# Side-chain swaps in a minibinder against a putative acetyltransferase

The starting design was a 78-residue minibinder with three helices and one strand, which it laid along a strand of its target, a putative acetyltransferase from Alphaproteobacteria. All structures and binding outcomes described here were computer predictions, not measurements.

Target sequence: MPEDTAALTACFARGYAQYADLPDLPPVTRGIGDDIANHYVWLAESGAGILGGAVLVIGPGRARLSNIAVDPDAAGRGIGRALLALVEEEASAWGAQTITLTTHAAMEGTHRFYDRLGWRETGRSGNRVFLEKPLPQ

Starting design: SRERRREGRLRALRVLLKIFGVPEEGIEELSDEELEREIRKYLNRLADAGIYLRRISAPDDEPDPLFELSEKVREERQ

The predicted pose of the binder on its target:
């Protein structure tokens, strides 16, 4: 439990390190212990450690992917797609019609990744970009 | 009910096969056993690289069919 919090926090720090200078980036490593205590959390792990993770928040009438990251050294192995599959499966099982996320306007590669996987932009506010994806019924 | 939720989760896995790159043709025709077999192929590809998926937290205590398949893959490879 405490080990999972520290390891996931470090993994998220590595995954977001390239974006450290972006204005208005939310504190992506804050509150990981609270996420584990209160929300759905998945890990991708290997003998060498935690390679990625994802956090799904379920509330009244909504599903939100609140955080996801993959260790850059493990990129390109399908981990991000697998974590999204787990997140979307759970949201759909809850009966959610859509799942949402917020990303940053400067993260163009991240936008292309989500676009290829069926997410669509629904709006913007400053540097925040809101995306959603319809889920099977 | 639990059964309704589990059925919904299994239907959602068909959409996820499209995300995994499985040809859309025929996905809706898959039986539950065939669906499980297709998902296991993807999980085995990750396991070949030494990568396993684990759910470490859930607000409810409901079983997760994809996690259960991931654990079966881990066990079979020991």
């Amino acid at each position: 439990m405490p080990e999972d919090t520290a390891a996931l926090t470090a993994c998220f720090a590595r995954g977001y390190a390239q974006y450290a200078d972006l204005p208005d980036l939310p504190p992506v490593t804050r509150g990981i212990g609270d996420d584990i205590a209160n929300h759905y959390v998945w890990l991708a792990e290997s003998g060498a450690g935690i390679l990625g993770g994802a956090v799904l928040v379920i509330g009244p009438g909504r599903a939100r992917l609140s955080n996801i990251a993959v260790d850059p050294d493990a990129a390109g192995r399908g981990i991000g797609r697998a974590l999204l599959a787990l997140v979307e499966e759970e949201a759909s099982a809850w009966g959610a019609q859509t799942i949402t996320l917020t990303t940053h306007a400067a993260m163009e590669g991240t936008h292309r990744f989500y676009d290829r996987l069926g997410w669509r932009e629904t709006g913007r506010s400053g540097n925040r970009v809101f995306l959603e994806k319809p889920l099977p019924q | 009910s639990r059964e309704r939720r589990r059925e919904g989760r299994l239907r959602a896995l068909r959409v996820l096969l499209k995300i995994f790159g499985v040809p859309e043709e025929g996905i809706e025709e898959l039986s539950d056993e065939e669906l499980e077999r297709e998902i296991r192929k993807y999980l085995n590809r990750l396991a070949d690289a030494g990568i396993y998926l684990r759910r470490i937290s859930a607000p409810d205590d409901e079983p997760d069919p994809l996690f259960e398949l991931s654990e079966k893959v881990r066990e079979e490879r020991q």

Binder residues Tyr52 to Ser57 formed backbone hydrogen bonds with target Val41, Leu43 and Glu45. Along this strand, Leu53 and Ile56 lay against largely nonpolar surfaces, and Arg54 formed salt bridges with target Asp4 and Glu45. The binder's helices met the target helix bearing Arg81, Ala85, Leu86, Glu89 and Glu90.

Each design was made from, and compared with, the best one so far, called the template. Residues below belong to the binder unless assigned to the target.

## The first and third helices

With Ser70Val, the binder was predicted to grip the target more tightly than the starting design did. The serine, in the third helix, had no lasting contact, whereas valine rested against target Trp42, as Phe67 now did too. Nonpolar cover for this ring probably outweighed the losses, which included the salt bridge from Arg9 to target Glu90. This design became the template.

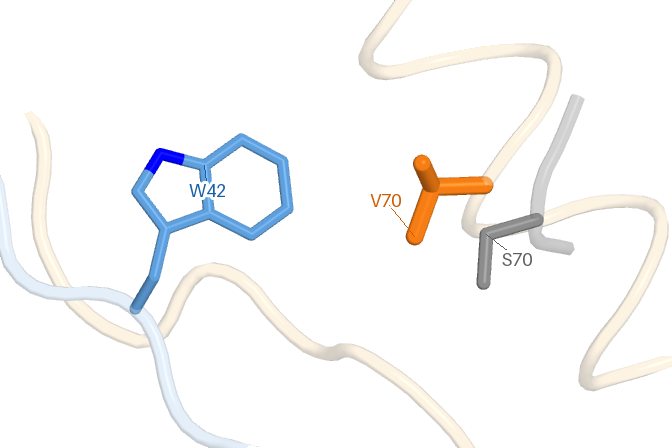
Ser70Val beside target Trp42, with the old side chain in gray, the new one in orange and the target in blue. Here and below, any dashes link polar atoms that lie close in one sampled model; the text counts only contacts that most of the models share.

Binding computed for Ile19Val was essentially unaltered. The smaller side chain, in the first helix, still met target Arg81 and also reached target Ala85, while Phe20 lost its contact with that alanine. The changes may have cancelled out, and the swap was not kept.

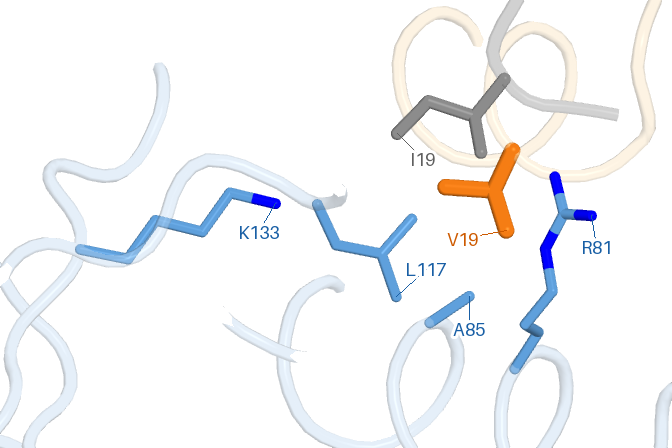
Ile19Val with target Arg81, Ala85, Leu117 and Lys133.

Applied to the template, Leu66Glu was predicted to benefit binding. The third-helix leucine had lain against target Leu86 and Glu89, but glutamate found no stable partner. The binder shifted, taking Leu16 and Phe20 off target Ala85 and bringing Arg11 against target Glu89 and Ala93, with a salt bridge to target Glu90. The gain plausibly came from this rearrangement, and the swap was carried forward.

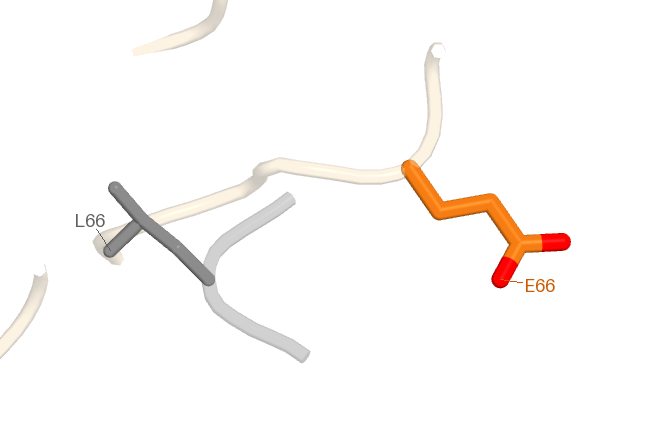
Leu66Glu, with the old binder laid onto the new pose and no target residue near enough to draw.

Lys18Arg was expected to weaken binding greatly. The first-helix lysine had rested on target Ala85 and paired with target Glu89, whereas the arginine design could not be placed reliably. Since the charge was conserved, the broader guanidinium group may have fitted poorly.

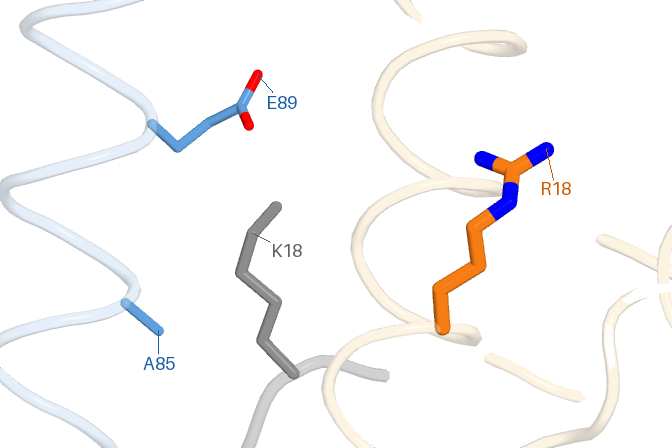
Lys18Arg laid onto the earlier design's pose, with target Ala85 and Glu89.

## The loops and the paired strand

Against the target, Gly21Glu made for much the same binder in the prediction. The loop glycine had only grazed target Arg81, and glutamate lay more fully against it without forming a salt bridge. The template kept its glycine.

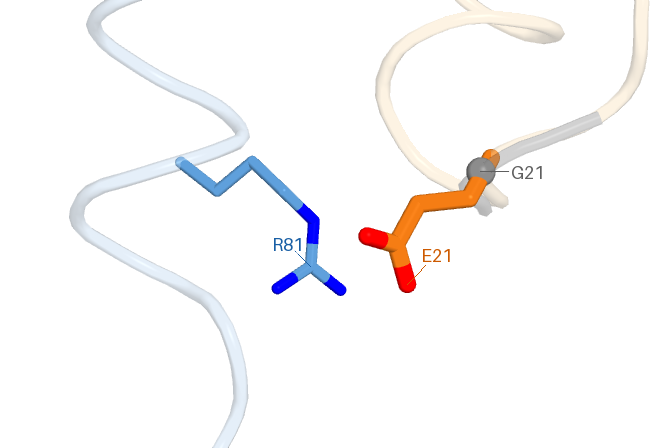
Gly21Glu beside target Arg81.

Once Lys18Arg/Ala58Gln/Val73Ile was introduced, the modelled grip was far looser than the template's. Arg18 lost the lysine's contacts, and Arg11 its salt bridge to target Glu90. In the loop after the strand, Gln58 exchanged packing against target Tyr40 for a hydrogen bond to the backbone of target His39, while position 73 in the third helix stayed out of contact. Lys18Arg had been damaging alone and could have sufficed here.

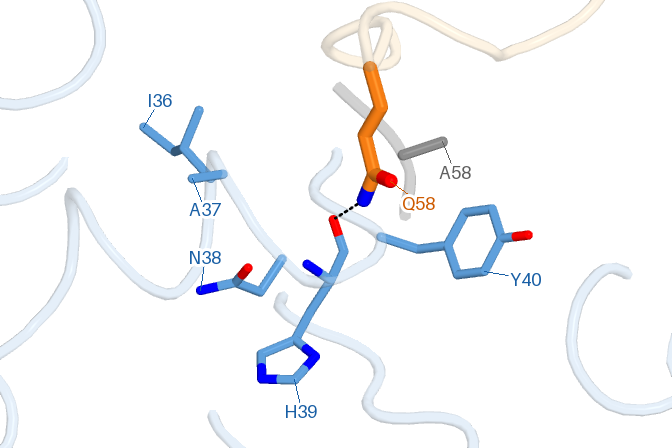
Ala58Gln with target Ile36 through Tyr40, the old binder laid onto the new pose.

The computation for Tyr52Trp gave much weaker binding. Like tyrosine, tryptophan lay against target Glu45 and kept the backbone hydrogen bond to it, yet the binder adopted a different pose. The local contacts did not explain the loss on this template.

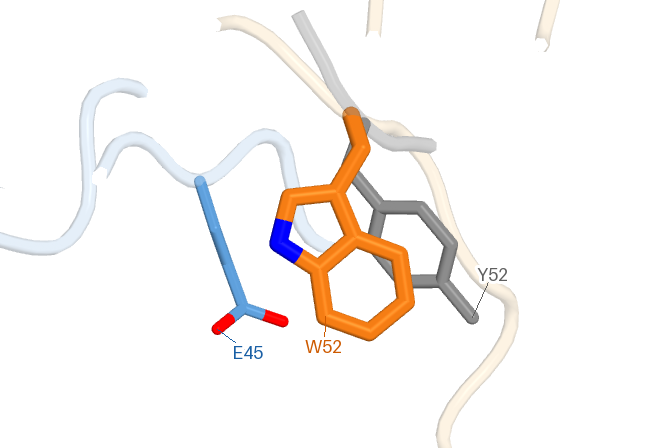
Tyr52Trp beside target Glu45.

In this binder, Glu62Met was predicted to be highly detrimental. The loop glutamate had touched and hydrogen-bonded to target Tyr40, although it lay near the like charge of target Glu90. With methionine, no dependable pose emerged, suggesting that the polar bond mattered more than any relief from repulsion.

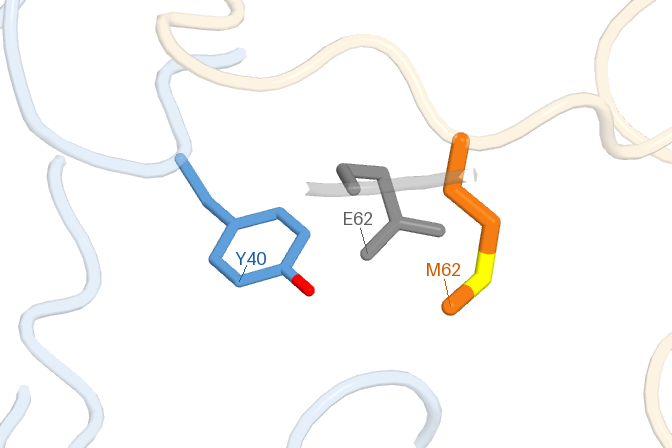
Glu62Met laid onto the earlier design's pose, with target Tyr40.

Ser57Phe/Ala58Ile/Val73Thr was expected to weaken binding severely. Ser57 had hydrogen-bonded to the backbone of target Ile36, His39 and Val41, Ala58 had sat against target Tyr40, and Val73 had lacked a regular partner. The new design's placement was uncertain. Losing the serine hydroxyl and crowding the strand's end were plausible causes, though no swap was isolated.

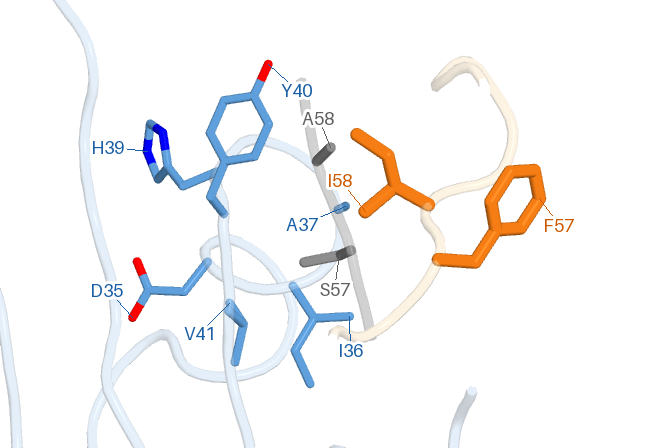
Ser57Phe and Ala58Ile with target Asp35, Ile36, Ala37, His39, Tyr40 and Val41.

## The strand's side chains and the flanking helices

Leu69Val made for a worse predicted binder. The leucine had reached from the third helix to target Leu86, but valine made no lasting contact and the pose shifted. The shorter side chain apparently could not span the gap.

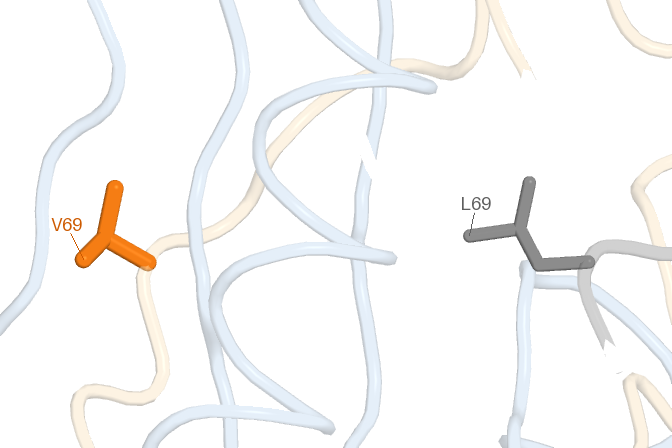
Leu69Val, with the old binder laid onto the new pose and no target residue within drawing range.

With Ile56Tyr/Asp60Phe/Val73Glu, the binder was predicted to hold the target far more loosely than the template did. Ile56 had nestled among target Asp4, Ile36, Val41 and Leu43, whereas the loop residue Asp60 had only brushed target Ala37 and Val73 had made no consistent contact. The variant could not be positioned with confidence. An oversized ring at position 56 was a likely cause, but the other swaps could not be excluded.

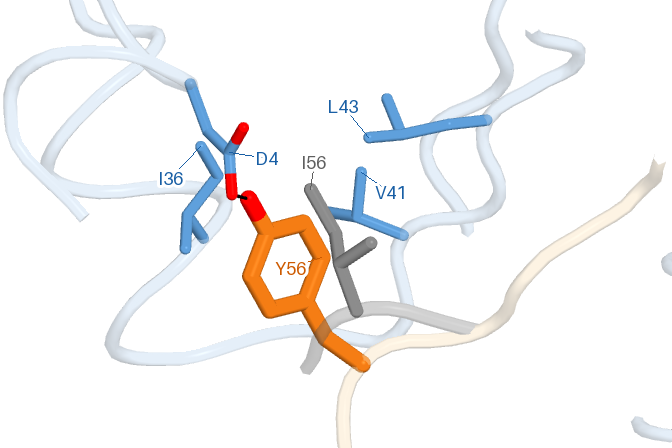
Ile56Tyr among target Asp4, Ile36, Val41 and Leu43.

Computed binding for Arg14Glu was much weaker. Reversing this first-helix charge removed a salt bridge to target Glu89. The binder shifted, Arg11 lost its hold on target Glu89, Glu90 and Ala93, and new contacts from Arg4 and Glu7 did not compensate. The acidic patch on the target helix probably repelled the glutamate.

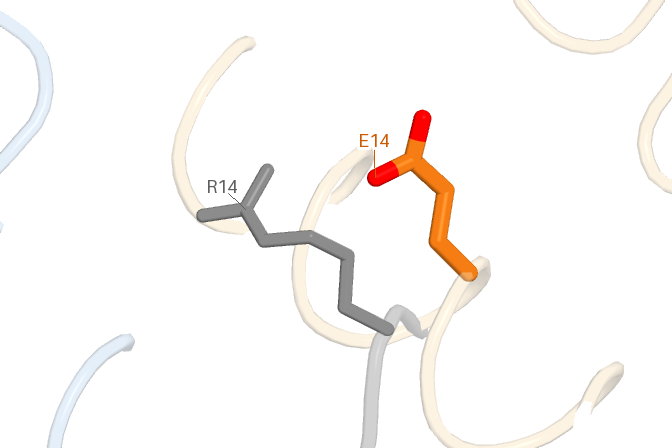
Arg14Glu, with the old binder laid onto the new pose and no target residue close enough to show.

Applied together, Lys18Arg/Pro23Glu/Ile56Val was predicted to be detrimental. Val56 kept the isoleucine's partners, and loop position 23 stayed out of contact. Arg18 only skimmed target Arg81 and Ala85, and neither it nor Arg14 paired with target Glu89. Those lost salt bridges may explain the decline, though not why it was milder than with Lys18Arg alone.

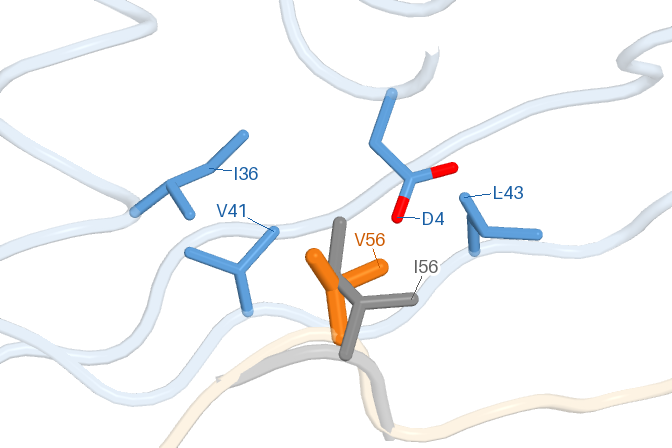
Ile56Val among target Asp4, Ile36, Val41 and Leu43.

Gly21Glu/Gly50Ser/Arg54Val was expected to weaken binding sharply. Glu21 gained a salt bridge to target Arg81, and Ser50, in the loop before the strand, remained as peripheral as glycine had been. Val54 kept the backbone bond to target Leu43 but could not pair with target Asp4 and Glu45, and Arg11 lost its salt bridge to target Glu90. Removal of the Arg54 charge seemed the likeliest cause, although it was not tested alone.

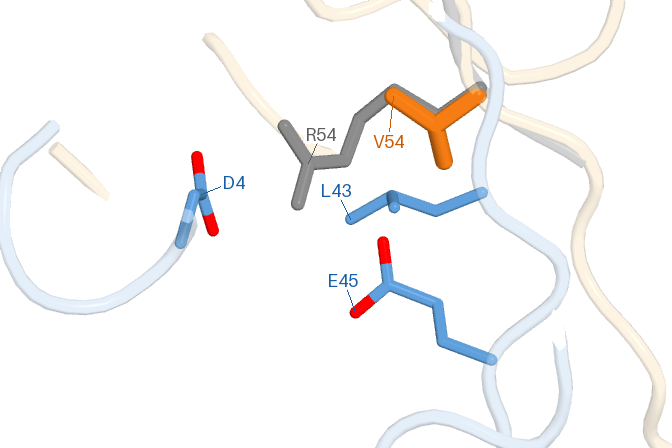
Arg54Val with target Asp4, Leu43 and Glu45.

## The ends of the strand and the face of the target helix

Against the target, Gly21Glu/Tyr52Trp/Glu66Leu made for a far better predicted binder, and it became the template. Glu21 lightly touched target Arg81, Trp52 kept the tyrosine's contacts with target Glu45, and the restored Leu66 just reached target Leu86. Ile19 gained a backbone hydrogen bond to target Arg81, while Lys18 left target Ala85.

These modest changes did not account for so large a gain. Singly, Gly21Glu had been neutral and Tyr52Trp very harmful, and Glu66Leu undid an earlier improvement, so the effect of each swap appeared to depend on the others.

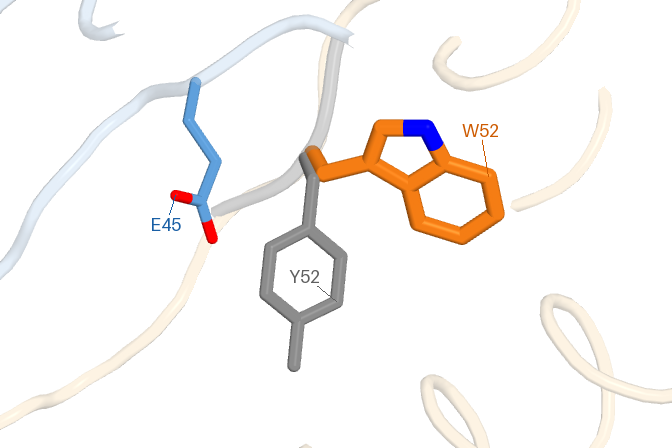
Tyr52Trp in the combined design, beside target Glu45.

Once Arg11Tyr was made, the binder was predicted to grip about as tightly as the template. Tyrosine gave up the salt bridges to target Glu89 and Glu90, but lay against both residues and target Ala93, and hydrogen-bonded to target Glu90. Together with added packing by Arg14 and Lys18, this seemed to offset the lost charge. The swap was not retained.

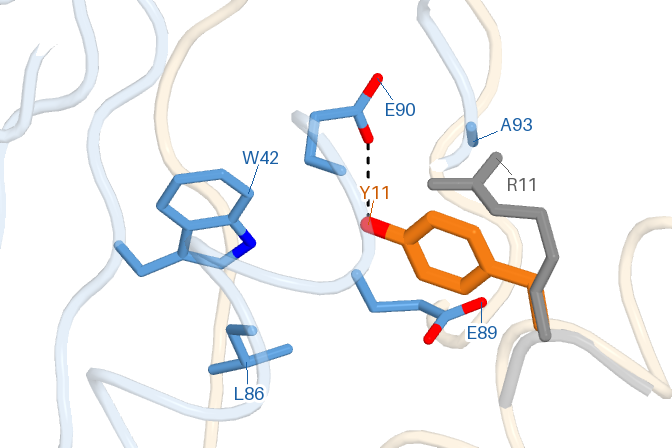
Arg11Tyr with target Trp42, Leu86, Glu89, Glu90 and Ala93.

For Leu66Tyr, the computation gave weaker binding. Tyrosine made fuller contact with target Leu86 than leucine had, so the contacts offered no clear explanation. Leucine stayed in the template.

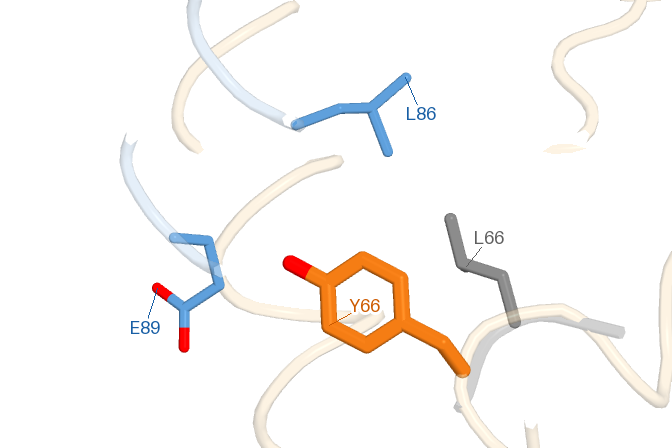
Leu66Tyr beside target Leu86 and Glu89.

On this template, Gly50Thr/Ser57Glu/Pro59Met was predicted to be strongly detrimental. Thr50 remained marginal, but Glu57 lost all the serine's bonds to the target backbone. Met59 merely grazed target Ala37, where the loop proline had rested on target His39 and Tyr40, and Ala58 also left that tyrosine. A new salt bridge from Glu21 to target Arg81 did not compensate. The strand's end appeared to have come loose, though no single swap could be blamed.

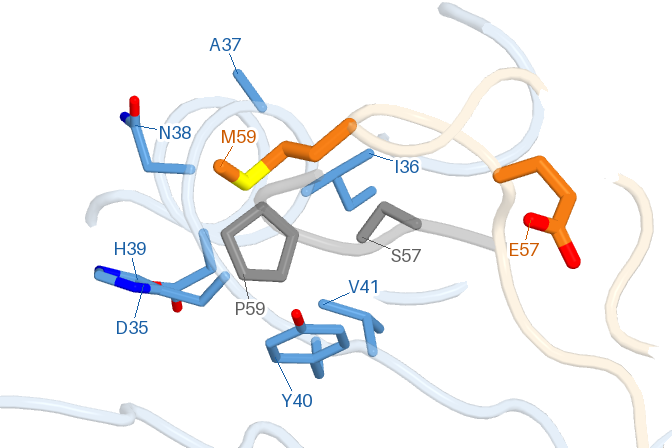
Ser57Glu and Pro59Met with target Asp35 through Val41.

## The interface as a whole

The best design carried Gly21Glu/Tyr52Trp/Ser70Val relative to the start. It was predicted to bind far better than the starting design, and its interface was modelled with confidence.

Final design: SRERRREGRLRALRVLLKIFEVPEEGIEELSDEELEREIRKYLNRLADAGIWLRRISAPDDEPDPLFELVEKVREERQ

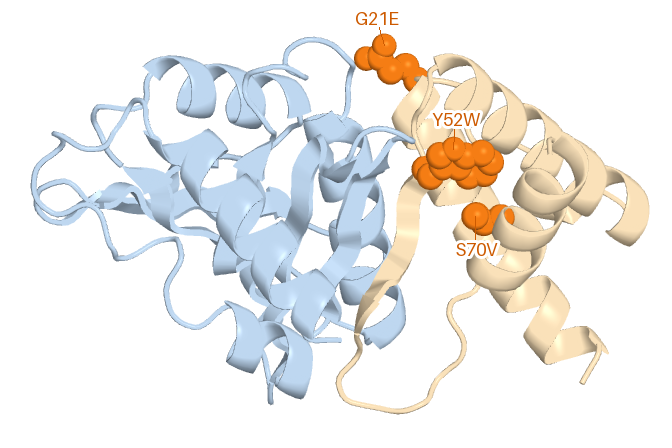
The final complex, with the target in pale blue, the binder in pale orange and the side chains that differ from the start as orange spheres.

The predictions favored a binder strand paired with target Val41 to Glu45. This strand carried aliphatic side chains at positions 53 and 56, arginine at 54 for target Asp4 and Glu45, and a small hydrogen-bonding serine at 57. Compact Ala58 and Pro59 followed against target Tyr40.

Along the target helix, the favored designs set nonpolar Val15 and Ile19 against the stretch from target Ala82 to Leu86, and basic Arg11 and Arg14 against the acidic patch at target Glu89 and Glu90. Position 11 also accepted tyrosine, and position 19 valine. Where tested, the predictions preferred lysine at 18, glutamate at 62, leucine at 69 and valine at 70.

They disfavored an acid at 14, arginine at 18, tyrosine at 66, and combinations that removed the charge at 54 or put bulkier residues at 56 to 59. Tryptophan at 52 was favored only in the design that also brought Glu21 and Leu66, so the predictions supported keeping those residues as a set.